Side-chain changes in a minibinder against NAD(P)H-dependent oxidoreductase subunit E

The starting design was a 70-residue minibinder that laid its first and third helices against bacterial NAD(P)H-dependent oxidoreductase subunit E. All structures and outcomes here are computed predictions, untested by experiment.

Target sequence: MNGQPCVNTAPLDEILARYPASETALIQVLQDVHHAYHYLPCDVLVKVADALDVPLAKVFSVGTFYKAFSLVPQGRTIVRVCTGTACHIRGANRLIEEIERLLKIKSGETTEDMGFTIKTVNCVGACAMAPVVIVGERYHGSAEPAKVAKYIAEAEADHEN

Starting binder: GPRAERLNQINNTFDMLELFVKEENFSKKQKKILFKEIEKQRKKALKKPSKVAAYHEKALELIQELRAQN

The binder's Met16, Leu17, Leu19 and Phe20 covered a hydrophobic patch formed by target Cys42, Leu45, Leu56, Ala57 and Phe60. Both helices touched the target loop from Leu71 to Pro73, and binder Arg6 reached another loop around target Thr110.

The first design combined Glu24→Phe, at a loop position grazing target Ala57, with His56→Arg in helix 3, where histidine rested on target Leu71 and Val72. It was far inferior to the start by the score, and no reliable binding pose emerged. Arginine may have suited those nonpolar residues poorly, but either change could have been responsible.

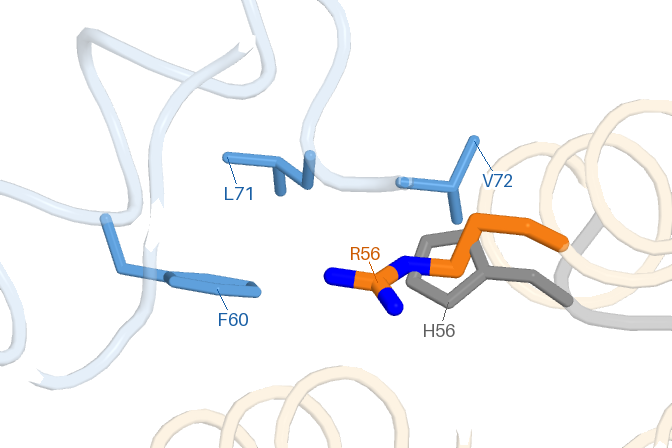
His56→Arg near target Phe60, Leu71 and Val72, with the old side chain gray, the new one orange and target residues blue. The close-ups each come from a single predicted structure, whose polar contacts are dashed; some don't hold up in repeat predictions, and the text doesn't count them.

Next came Asn8→Phe and Gln9→Ala in helix 1. The asparagine had no consistent partner, while the glutamine touched target Pro73. By the score this design was superior, and it became the current lead. Ala9 kept that contact, Phe8 brushed target Pro5, Cys6 and Asp43, and binder Asn12 gained a hydrogen bond to Asp43. A smaller residue at 9 may have let the helix settle better.

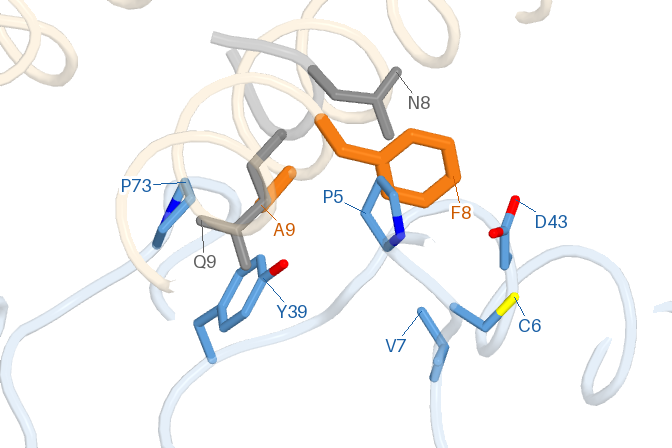
Gln9→Ala and Asn8→Phe with target Pro5, Cys6, Asp43 and Pro73.

Arg6→Met and Thr13→Ser followed on the same helix. Arginine had hydrogen-bonded to the backbone of target Thr110, Thr111 and Glu112; threonine bonded to the backbone of target Leu71 and touched Val72. The pair proved superior and was carried forward. Ser13 preserved both contacts, while Met6 lay against target Pro73, Thr110, Glu112 and Met114, suggesting that packing could replace the lost bonds. Binder Pro2 also reached target Asp113, binder Arg3 formed a salt bridge with target Glu112, and binder Asn12 bonded to the backbone of target Cys42, although binder Glu23 lost its contacts.

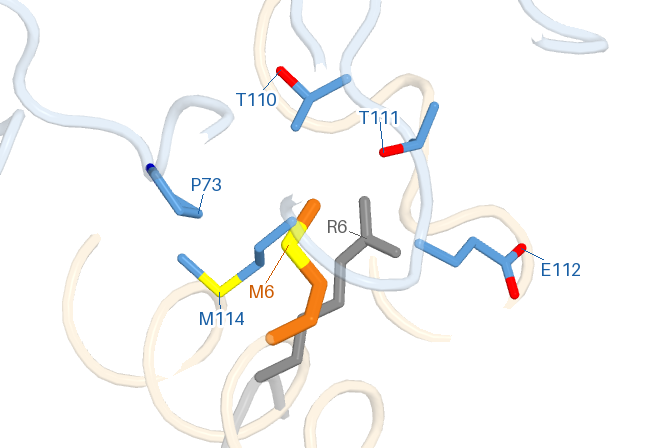
Arg6→Met beside target Pro73, Thr110, Glu112 and Met114.

Met16→Ile and Leu17→Met altered the middle of helix 1, where Met16 touched target Cys42, Leu45, Leu56 and Phe60, and Leu17 shared Phe60. The score was essentially unchanged, so the current lead stayed. Both replacements kept the same partners, consistent with a patch that accepts several hydrophobic shapes.

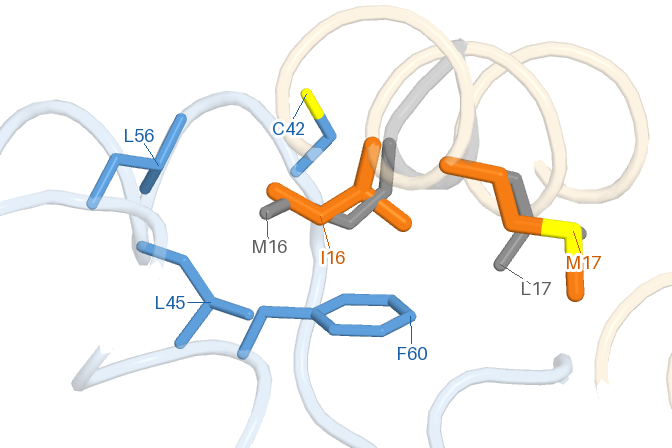
Met16→Ile and Leu17→Met against target Cys42, Leu45, Leu56 and Phe60.

Met6→Ser shortened the side chain spanning two target loops, and Phe20→Leu replaced the ring on target Ala57 and Phe60. This design came out far inferior. Leu20 retained both partners, but Ser6 reached only target Met114, and binder Pro2 and Pro49 lost their contacts with that loop. Thinner packing around position 6 seemed the likelier cause.

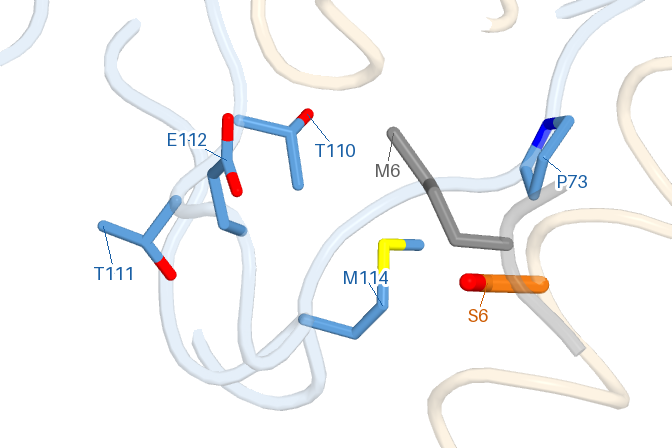
Met6→Ser with target Pro73, Thr110, Glu112 and Met114.

Another design paired Ala9→Asp, facing target Pro73, with Leu17→Phe, facing target Phe60. It was markedly inferior by the score and could not be placed with confidence. Burying a carboxylate against proline was plausibly costly, though the bulkier ring may also have interfered.

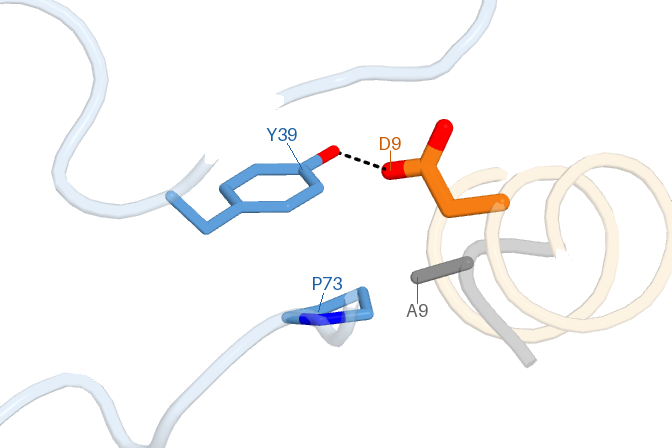
Ala9→Asp near target Tyr39 and Pro73.

Asn12→Ile came with Ser50→Tyr. The asparagine had touched target Pro41 and hydrogen-bonded to Cys42 and Asp43; the serine, in a binder loop, shared a backbone-to-backbone hydrogen bond with target Thr110. The result was far inferior to the current lead. Tyr50 kept its bond and added contacts with target Glu109 and Glu112, whereas Ile12 merely touched target Cys42. Losing the amide's hydrogen bonds probably mattered most.

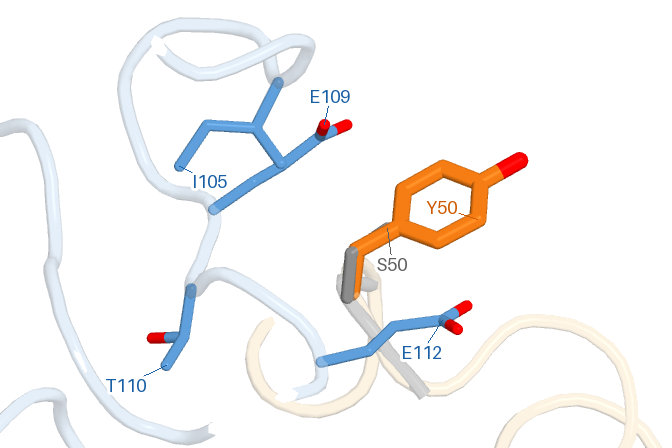
Ser50→Tyr beside target Glu109, Thr110 and Glu112.

Pro2→Glu replaced the helix 1 residue resting on target Asp113, while Ser50→Lys varied the one bonded to target Thr110. The design scored about level and was not kept. Lys50 held that bond, added one to the backbone of target Lys104, and touched Ile105 and Glu112. Binder Glu2 put negative charge near target Asp113, possibly cancelling a gain.

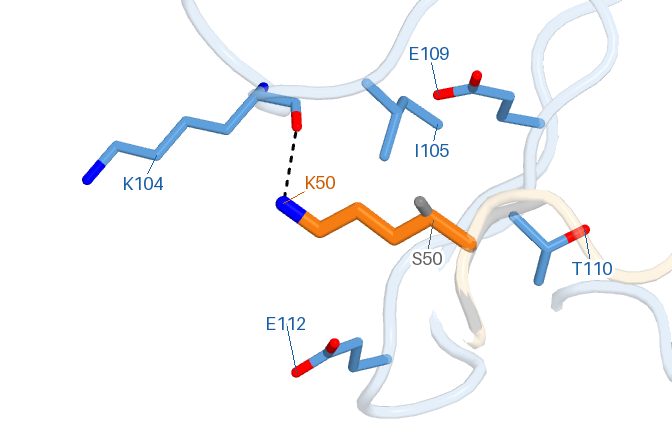
Ser50→Lys with target Lys104, Ile105, Thr110 and Glu112.

Phe20→Asn and Leu60→Ala changed residues on helices 1 and 3 that shared target Phe60 and touched target Ala57 and Thr64, respectively. By the score the design was greatly inferior, with no dependable pose. Stripping nonpolar cover from two sides of the target's ring was a likely explanation.

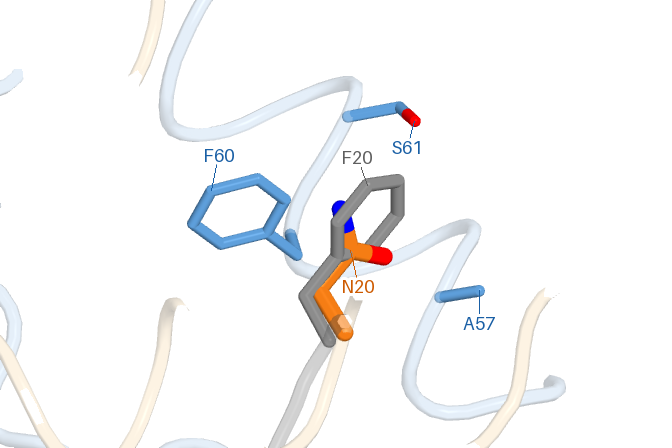
Phe20→Asn near target Ala57, Phe60 and Ser61.

Met6→Leu, at the position between target Pro73 and the Thr110 loop, accompanied Ala53→Gly, where helix 3 skimmed target Val72 and Gly108. This pair was inferior. Leu6 missed target Thr110, Gly53 grazed only target Val72, and binder Pro49 left target Glu112. Leucine may have lacked methionine's reach, or glycine may have loosened the helix.

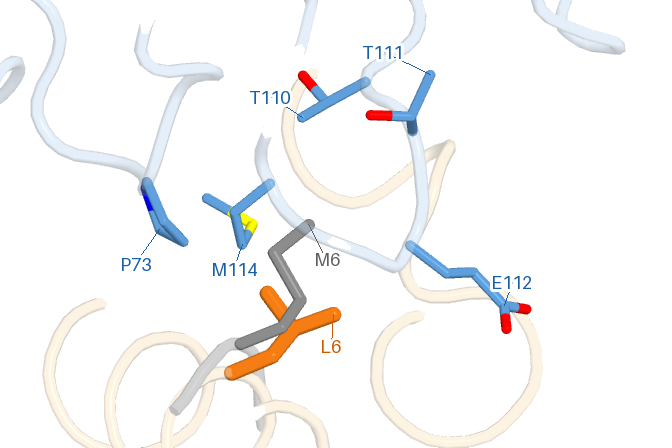
Met6→Leu beside target Pro73, Thr110, Glu112 and Met114.

Ser50→Tyr returned next to target Thr110, now with Leu60→Met over target Phe60 and Thor64. Neither superior nor inferior, it left the current lead in place. Binder Met60 kept both partners, and Tyr50 added target Ile105, Glu109 and Glu112. Tolerance of tyrosine here pointed further to Asn12→Ile as the earlier problem.

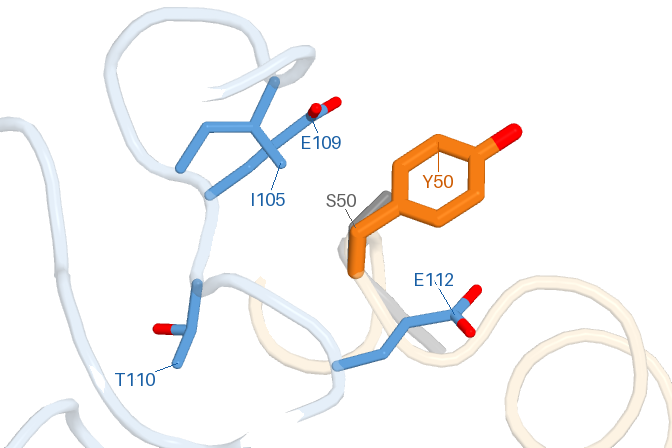
Ser50→Tyr among target Ile105, Glu109, Thr110 and Glu112.

Met16→Phe enlarged the residue on the target's hydrophobic patch, and Glu57→Gln changed a helix 3 position with no steady partner. Superior by the score, this became the current lead. Phe16 kept methionine's partners and also reached target Leu71, while binder Leu17 came off target Phe60. Binder Gln57 still had no partner, so fuller coverage by the ring was the probable reason, though it was never tried alone.

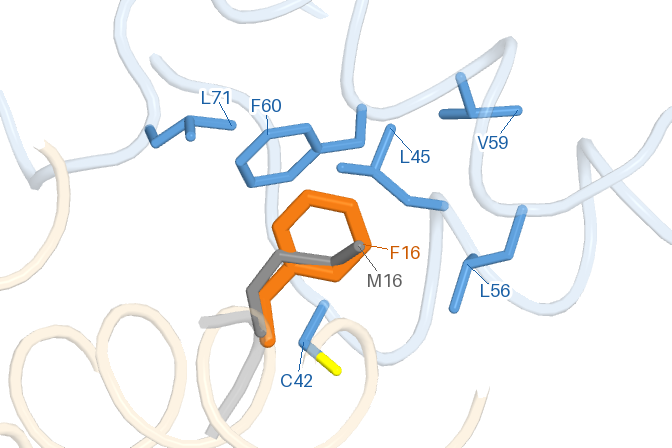
Met16→Phe against target Cys42, Leu45, Leu56, Phe60 and Leu71.

In helix 1, Glu5→Val replaced a residue grazing target Met114, and Ser13→Met removed the hydroxyl at the position bonded to target Leu71. The outcome was far inferior, and no convincing complex was predicted. Methionine may have been too long for a site that had accepted serine and threonine.

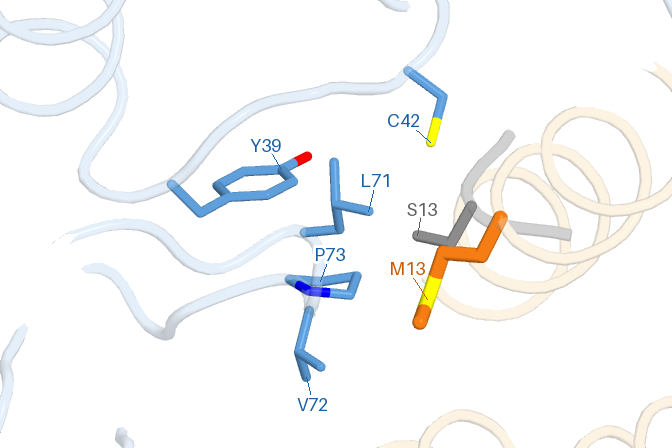
Ser13→Met near target Leu71, Val72 and Pro73.

Arg3→Lys altered the salt bridge to target Glu112, while Ala9→Gly removed a methyl that now lay on target Tyr39 and Pro73. The score hardly moved, and neither change was kept. Both new residues only brushed their partners, and binder Phe8 and Val52 lost some packing. The contacts did not explain this tolerance.

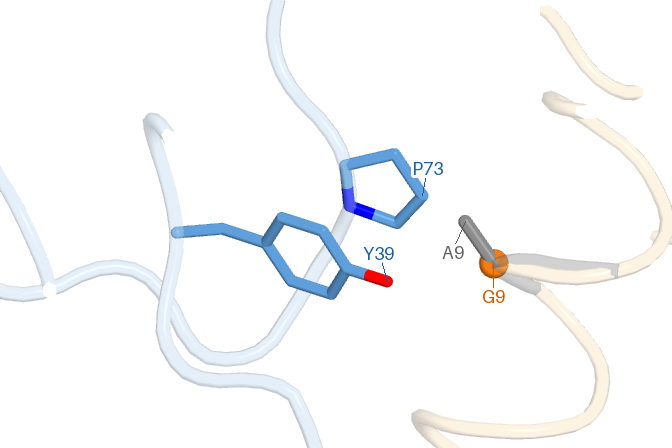
Ala9→Gly beside target Tyr39 and Pro73.

Phe8→Arg removed a ring that had settled on target Pro5, Cys6 and Val7, and Ala9→Ile added bulk against target Tyr39 and Pro73. This design was inferior by a wide margin. Arg8 found no steady partner, Ile9 additionally reached target Met114, and binder Asn12 slipped off target Pro41. Lost ring packing, crowding at 9, or both could have been responsible.

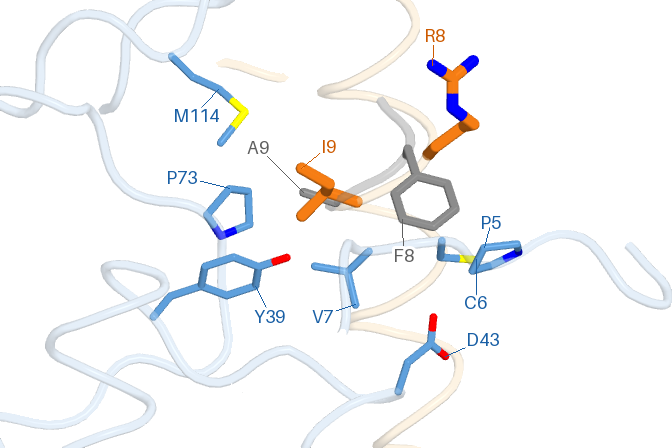
Ala9→Ile and Phe8→Arg with target Pro5, Cys6, Val7, Tyr39 and Pro73.

Phe20→Leu and Leu60→Gln revisited the binder residues sharing target Phe60. The design was comparable by the score, and the current lead stood. Leu20 touched only that ring, Gln60 grazed target Leu71, and binder Phe16 lost target Leu56. Perhaps the ring at 16 made the surrounding packing less important. The result also hinted that Met6→Ser had caused the earlier drop involving Leu20, though that was a different background.

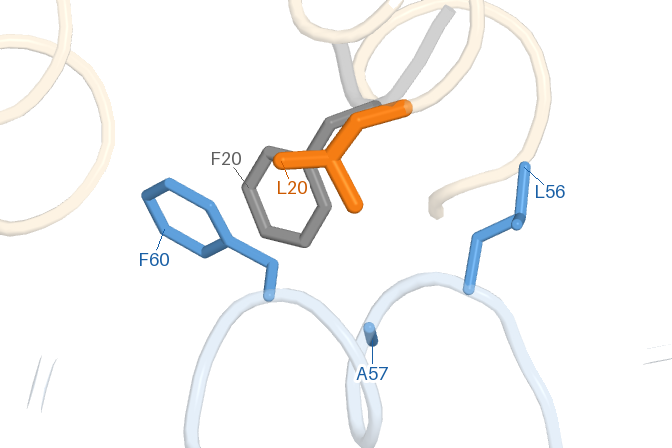
Phe20→Leu near target Leu56, Ala57 and Phe60.

The best design overall carried Arg6→Met, Asn8→Phe, Gln9→Ala, Thr13→Ser, Met16→Phe and Glu57→Gln. It was far superior to the start by the score, with a confidently predicted interface.

Final binder: GPRAEMLFAINNSFDFLELFVKEENFSKKQKKILFKEIEKQRKKALKKPSKVAAYHQKALELIQELRAQN

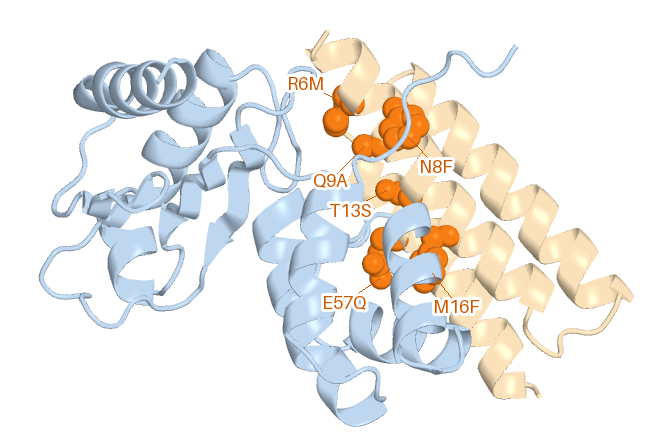
The final complex, with the target pale blue, the binder pale orange and side chains that differ from the start as orange spheres.

For this target, the predictions favored an interface carried mainly by binder helix 1, with phenylalanine at 16 on the hydrophobic patch, methionine at 6 between target Pro73 and Met114, and phenylalanine at 8 on the target's N-terminal loop. They also favored a small residue at binder position 9, asparagine at 12 to bond with target Cys42 and Asp43, and a small hydroxyl side chain at 13 beside target Leu71. Binder His56 and a hydrophobic residue at 20 rounded out the interface, while positions 50 and 60 accepted some variety.

Because changes came in pairs, the warnings are less certain. The predictions disfavored binders with aspartate or isoleucine at 9, arginine at 8 or 56, shorter residues at 6, nonpolar residues at 12 or 13, or sharply reduced side chains at both 20 and 60.